A histidine in a surface loop is the most distinctive residue of this site, lying near an alanine-rich helix and several acidic side chains. The target is a CheY-like chemotaxis protein from Catenuloplanes, possibly a single domain of it, and the binder is a 122-residue nanobody. All structures and outcomes described here came from computation, and none was measured.

Target: MAHVIAAEDEPEIQQLLRLILERAGHTVIVVGDGAAVLAAVAEHRPDLVLLDLGLPHVGGLDLCRALRGDPATGALPIGVVSGQITPPFTAVYDAGATAVLVKPFTRAQLLELVDTLSAVPVAPSRPGSADQYA

Starting nanobody: EVQLQASGGGLVQAGGSLRLSCAASGSSARIVLMAWYRQSPGKERELVAKSILGVLSYADSVKGRFTISNDAAKNTVDLQMNSLKPEDTAVYYCNAITVKVRDGEYVADDVWGQGTQVTVSS

Here is the predicted structure of the unmutated complex.
């Protein structure tokens, strides 16, 4: 089980991500805007994030760089899920992504991505803090 | 509502320097990005520099000459412009992306300040 923040602005894909991940026993927060990812990560401290590259306001590559640049999230596993990229994915990895999944994807491919991201040896576990949230 | 106030524009000779300042005020919405854009007559508005929670990036045309910096205590973002060229002549705009929670959902908003004219003479 992982606590996931997934960023996707297409409503149909948002619903698909929620359905697949929640049925697999994951907790999922879906946001439709790149700026919301940064706020949601700060508030919820997820185990991993899934990012589309073409998000409003803050694009997925900029999100990778911002997350890696903050010591509090610098080791957070990042999966990029996008239809706008082709191998070798150099720019995506250079920005700090952990793994890449190209759209369109199957349920099995998405679940394998999450399993891979959850197994990252340097990934922080979810912080145990009683003082979060309003 | 977050409001942005830009200042520091003016007339300067080529090779000179100017410092623009953008101050954010208003509601307690979280600011996740602050940026400077510019627009020359007849051209589209273009990104000059941005800071995403302290991670900086620059347009290629200004890299090495311009520096964006944040002052969290003053809630400002400044643009130090050195080695100015006539092609840097434009109206410069401050921009912020804010996030707040409304009805349990994250809502992002794109906020713009008024422009400040920078003119670089030959």
């Amino acid at each position: 089980m992982a606590h996931v923040i997934a960023a996707e602005d297409e409503p149909e894909i948002q619903q698909l991500l929620r359905l697949i991940l929640e049925r697999a026993g994951h907790t999922v927060i879906v946001v439709g805007d790149g700026a919301a990812v940064l706020a949601a990560v700060a508030e919820h401290r997820p185990d991993l994030v899934l990012l589309d590259l073409g998000l409003p306001h803050v694009g997925g590559l900029d999100l990778c760089r911002a997350l890696r640049g903050d010591p509090a999230t610098g080791a957070l596993p990042i999966g990029v899920v996008s239809g706008q990229i082709t191998p070798p994915f150099t720019a995506v990895y250079d920005a700090g992504a952990t793994a890449v999944l190209v759209k369109p994807f199957t349920r099995a491919q998405l679940l394998e991505l999450v399993d891979t991201l959850s197994a990252v040896p340097v990934a922080p576990s979810r912080p145990g803090s009683a003082d979060q949230y309003a | 509502e977050v409001q942005l106030q830009a200042s520091g524009g003016g007339l300067v000779q080529a090779g000179g320097s100017l410092r623009l300042s953008c101050a954010a005020s208003g509601s307690s919405a979280r600011i996740v990005l602050m940026a400077w854009y510019r627009q020359s007559p007849g051209k589209e508005r273009e990104l000059v520099a941005k800071s995403i929670l302290g991670v900086l990036s620059y347009a290629d045309s200004v890299k090495g000459r311009f520096t964006i910096s944040n002052d969290a205590a003053k809630n400002t973002v400044d643009l130090q412009m050195n080695s100015l060229k006539p092609e840097d002549t434009a109206v410069y705009y401050c921009n912020a992306i804010t996030v707040k929670v409304r009805d349990g959902e994250y809502v992002a908003d794109d906020v713009w300040g008024q422009g400040t004219q920078v003119t670089v003479s030959s």

Residues are numbered sequentially along each chain, without an antibody scheme. At the start, the binder's CDR3 lay across the target's loop histidine, His57, and the helix carrying Ala35, Ala36, Ala39 and Ala40. CDR2 met the target's Leu38 and a second helix bearing Asp62, Arg65 and Ala66. Each round mutated the best design so far, called the parent.

## Round 1: positions 55 and 106

Against the parent, mutating Val55 to Ser and Tyr106 to Phe was predicted to give a poorer binder. In CDR2, Val55 had touched the target's Arg65 and Ala66, whereas serine reached only Ala66. In CDR3, phenylalanine still covered the target's Ala36, Ala39 and Ala40, but lost Val31 and, lacking a hydroxyl, the hydrogen bonds to Glu43 and His44. Either loss could have contributed.

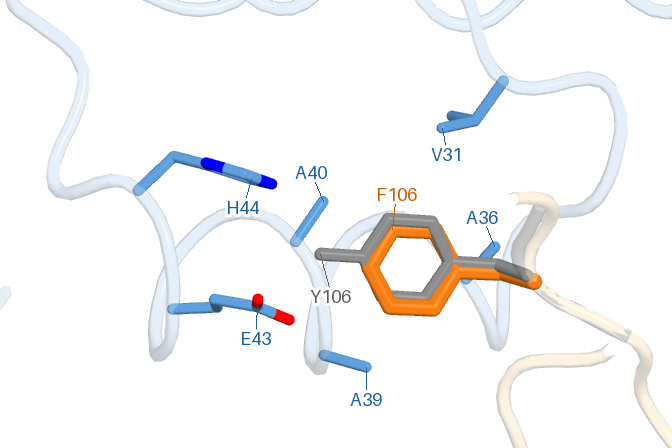
Tyr106 to Phe near the target's Val31, Ala36, Ala39, Ala40, Glu43 and His44, with the old side chain gray, the new one orange and target residues blue. Dashes in these pictures mark polar contacts in a single prediction; the text counts only contacts that most of the models share.

## Round 2: positions 33 and 108

Leu33 was changed to Thr and Ala108 to Lys, and the predicted outcome was a steep decline in binding. The model could no longer place the binder with confidence. Leu33 in CDR1 had only grazed the target's His57 and Val58, while Ala108 in CDR3 had sat against its Asp33 and His57. Lysine might seem a good partner for that aspartate, but there may have been too little room for it.

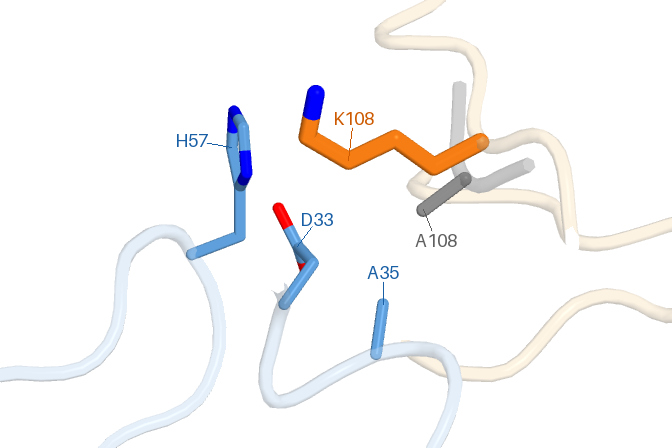
Ala108 to Lys beside the target's Asp33, Ala35 and His57.

## Round 3: positions 97 and 99

The modelled effect of Ile97 to Phe with Val99 to Tyr was strongly detrimental, and no reliable pose emerged. In the parent's CDR3, Ile97 rested on the target's His57, and Val99 on its Ala35 and Ala39. Alanines let a partner come close to the helix backbone, so aromatic rings in place of these branched side chains may have crowded the fit.

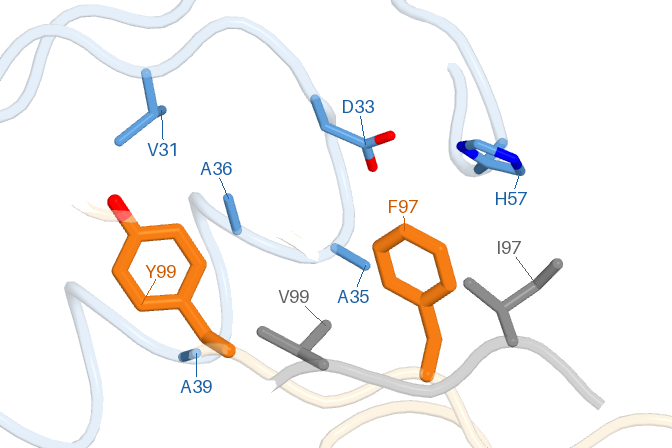
Ile97 to Phe and Val99 to Tyr with the target's Ala35, Ala36, Ala39 and His57.

## Round 4: positions 33 and 106

One would expect the variant carrying Leu33 to Phe and Tyr106 to Ile to bind far more weakly than the parent. Its placement was uncertain. Isoleucine offered neither tyrosine's flat face for the target's alanines nor its hydroxyl for Glu43 and His44, though the added bulk at position 33 could also have mattered.

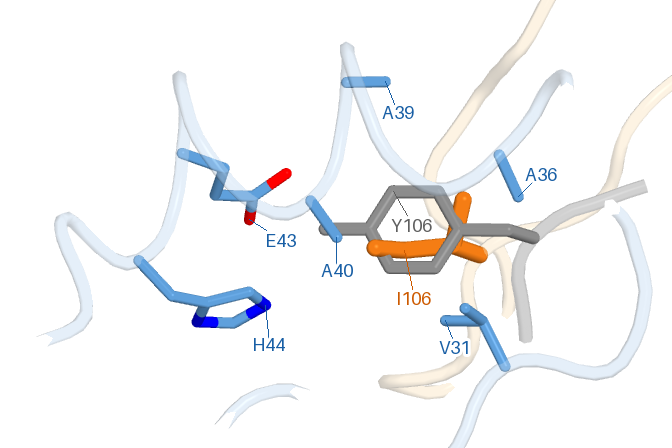
Tyr106 to Ile by the target's Ala36, Ala39, Ala40, Glu43 and His44.

## Round 5: positions 33 and 106 again

Leu33 to Met with Tyr106 to Val was predicted to leave a much poorer binder, again without a dependable pose. Valine was probably too short to span the target helix as tyrosine had. Both aliphatic replacements fared worse than the phenylalanine variant, suggesting that the ring mattered, but each had come with a mutation at Leu33.

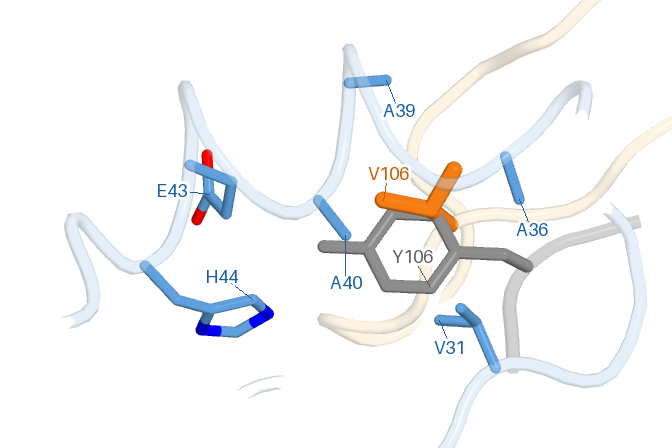
Tyr106 to Val facing the target's Ala36, Ala39, Ala40, Glu43 and His44.

## Round 6: positions 53 and 56

In CDR2, Leu53 was changed to His and Leu56 to Ile, and predicted binding improved. Histidine lay against the target's Leu38 as leucine had, and position 56 made no consistent contact before or after. Elsewhere, the binder's Val55 lost the target's Ala66, Val99 lost Ala39, and Tyr106 lost its hydrogen bond to His44. The contacts did not explain the gain, and neither mutation could be credited alone. Both were carried into the new parent.

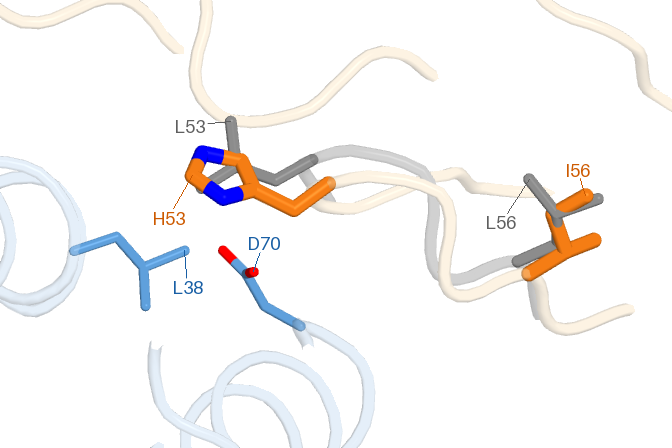
Leu53 to His and Leu56 to Ile with the target's Leu38 and Asp70.

## Round 7: position 52

The computed effect of Ile52 to Val on binding was favorable. The smaller CDR2 side chain kept its contact with the target's Asp62, and the neighboring His53 now touched and hydrogen bonded to the target's Asp70. Removing one methyl group may have let the loop settle where the imidazole could reach that carboxylate. This design became the parent.

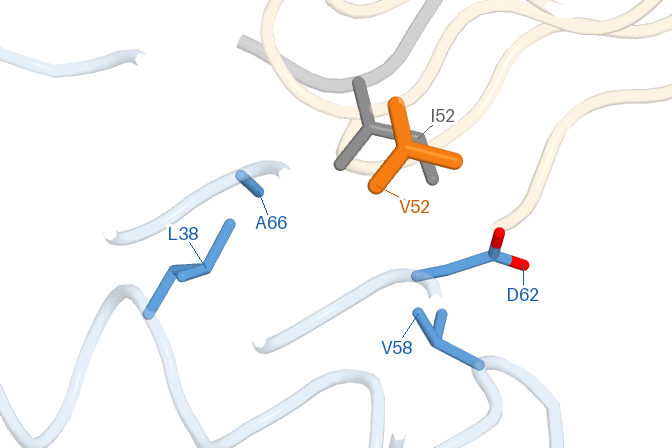
Ile52 to Val among the target's Leu38, Val58, Asp62 and Ala66.

## Round 8: positions 97 and 98

Mutating both Ile97 and Thr98 to Pro would be expected to weaken binding greatly. The model found no trustworthy arrangement for the complex. Ile97 had leaned on the target's His57, while Thr98 only brushed its Ala35. Consecutive prolines restrict the backbone and remove its amide hydrogens, so they may have distorted the base of CDR3.

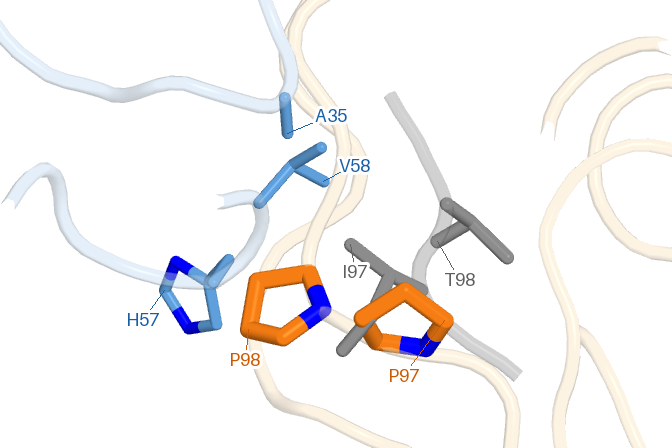
Ile97 to Pro and Thr98 to Pro, laid onto the parent's pose, with the target's Ala35, His57 and Val58.

## Round 9: positions 50 and 98

Lys50 to Arg with Thr98 to Asp was predicted to make a far poorer binder. Arginine kept the CDR2 salt bridge to the target's Asp62 and added a hydrogen bond to the backbone of His57, while Asp98 made no lasting contact. In CDR1, Arg30 gained contact with the target's Ala39 and a salt bridge to Glu43, and Val32 met Leu38. However, Val52 left the target's Asp62 and His53 let go of Asp70. The binder seemed to have shifted, with the new contacts failing to make up for the loosened CDR2.

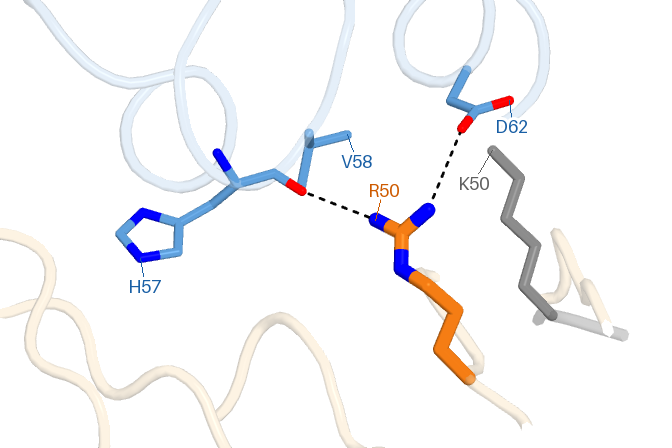
Lys50 to Arg next to the target's His57, Val58 and Asp62.

## Round 10: positions 98 and 110

Thr98 was changed to Tyr and Asp110 to Ala, and modelled binding fell sharply. Tyr98 found no stable partner, and position 110 skimmed the target's His57 as before. The binder's Val99 lost the target's Ala35 and Ala108 moved from His57 to Asp33, while Arg30 picked up Ala39 and Leu33 picked up Val58. The mutated residues may therefore have mattered mainly for holding CDR3 in shape.

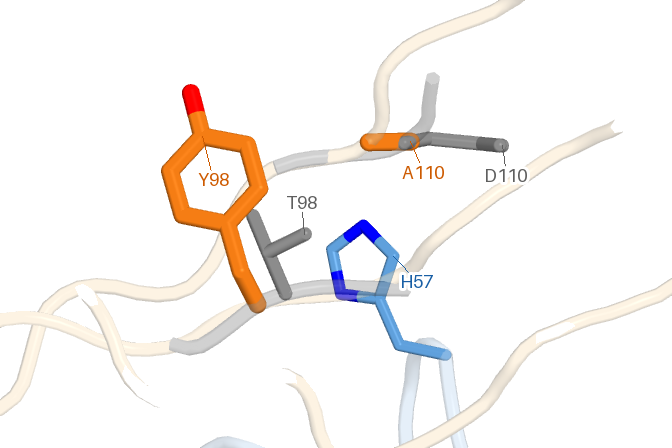
Thr98 to Tyr and Asp110 to Ala with the target's His57.

## Round 11: position 97

The predicted effect of Ile97 to Ala was detrimental. Isoleucine had pressed against the target's His57, but alanine made only glancing contact with it and Val58. The binder's Ala108 also slipped from His57 to Asp33, while Leu33 gained the target's Val58 and Val99 gained Ala36. This lone mutation suggested that covering the histidine ring took a sizeable nonpolar side chain.

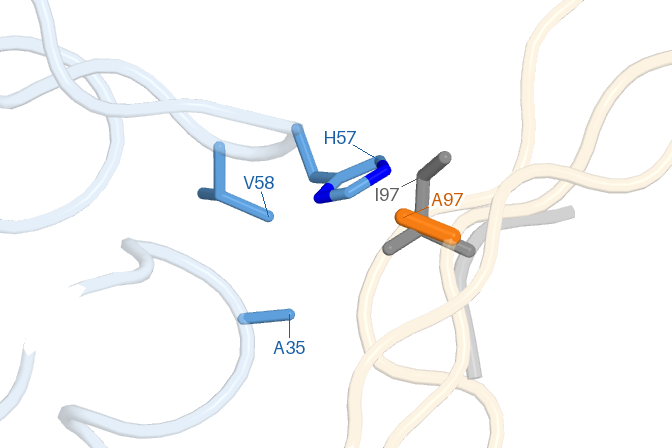
Ile97 to Ala near the target's Ala35, His57 and Val58.

## Round 12: positions 53 and 55

One would expect His53 to Val with Val55 to Tyr to bind more weakly than the parent. Val53 gave up the target's Leu38 and the hydrogen bond to Asp70, only grazing Ala66 and Asp70. Tyr55 touched the target's Arg65 as valine had. The binder's Val52 traded Asp62 for Ala66, and Val99 gained Ala36. Losing the histidine was a plausible cause, although the tyrosine could not be cleared.

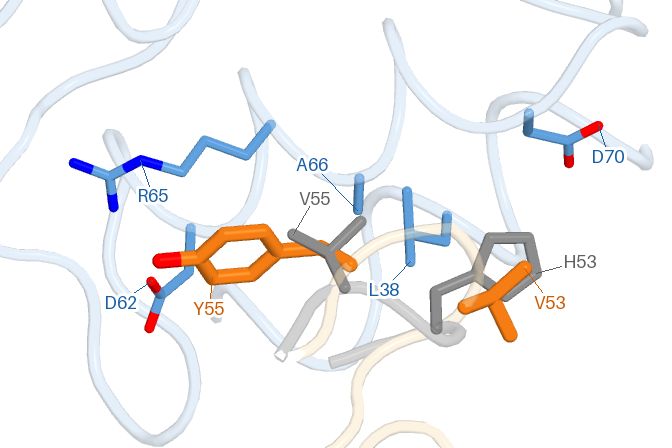
His53 to Val and Val55 to Tyr with the target's Leu38, Asp62, Arg65, Ala66 and Asp70.

## Round 13: position 55

Val55 to Lys was predicted to leave a much poorer binder, one the model could not dock convincingly. Valine had lain against the target's Arg65, so lysine would have brought like charges together. Repulsion could explain why this variant fared worse than those carrying neutral serine or tyrosine here.

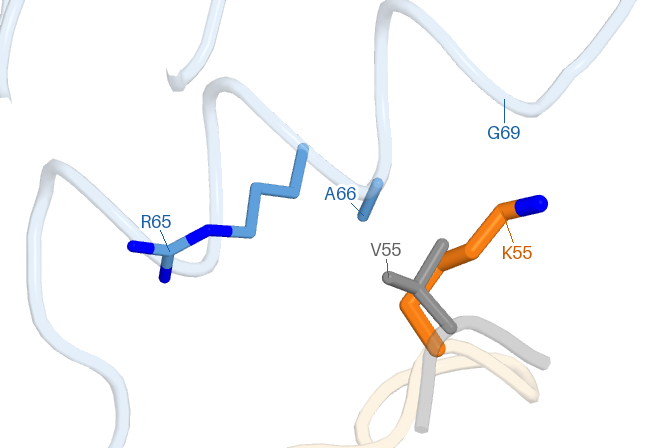
Val55 to Lys beside the target's Arg65, Ala66 and Gly69.

## Round 14: positions 30 and 108

Arg30 was changed to Asn and Ala108 to Leu, with a large predicted decline and no well-defined pose. Arg30 had only fleetingly met the target's Ala39, whereas Ala108 sat against its His57. As with lysine, a larger side chain at 108 accompanied loss of the pose, hinting at tight space, though neither was tested alone.

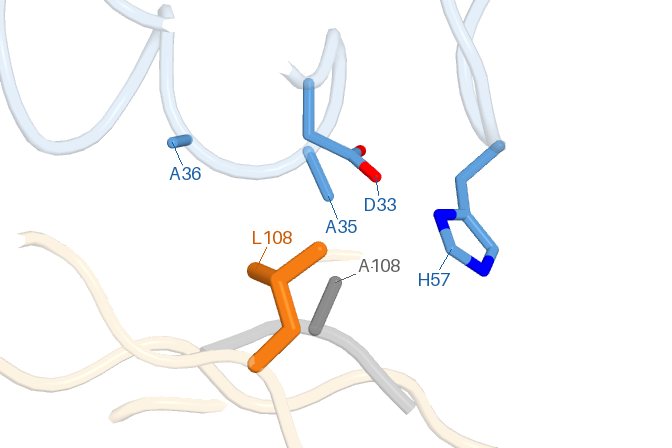
Ala108 to Leu by the target's Asp33, Ala35, Ala36 and His57.

## Round 15: position 53

The computed effect of His53 to Met on binding was unfavorable. Methionine preserved the contact with the target's Leu38 but neither touched nor hydrogen bonded to Asp70, and the binder's Val99 gained Ala36. Nonpolar packing alone apparently could not replace a ring that served both the leucine and the aspartate.

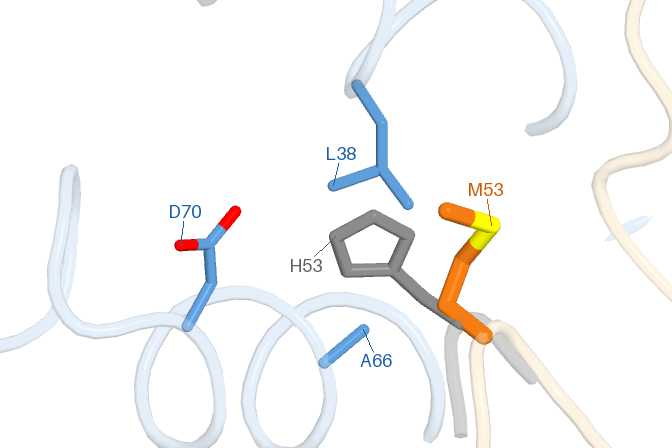
His53 to Met with the target's Leu38, Ala66 and Asp70.

## The resulting design

The best design was that of round 7, carrying Ile52 to Val, Leu53 to His and Leu56 to Ile. It was predicted to bind far better than the start, with a confidently modelled interface.

Final nanobody: EVQLQASGGGLVQAGGSLRLSCAASGSSARIVLMAWYRQSPGKERELVAKSVHGVISYADSVKGRFTISNDAAKNTVDLQMNSLKPEDTAVYYCNAITVKVRDGEYVADDVWGQGTQVTVSS

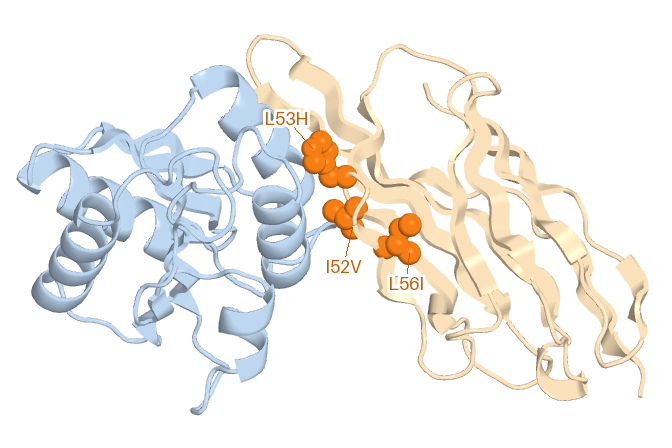
The final complex, with the target pale blue, the binder pale orange and side chains that differ from the start as orange spheres.

## What this target wants

In CDR2, the predictions favored Lys50 paired with the target's Asp62, a compact Val52 against the same aspartate, and His53 lying on Leu38 while hydrogen bonding to Asp70. Opposite the target's Arg65, neutral Val55 did best.

In CDR3, they favored Ile97 and a small Ala108 against the target's His57, Val99 on Ala35, and Tyr106 laying its ring over Ala36, Ala39 and Ala40 with its hydroxyl reaching Glu43.

Single mutations argued against a positive charge at binder position 55, against trimming Ile97, and against a nonpolar replacement for His53. Paired mutations argued, less certainly, against extra bulk at 97, 99 or 108, loss of the Tyr106 ring, and disturbing the base of CDR3 at Thr98.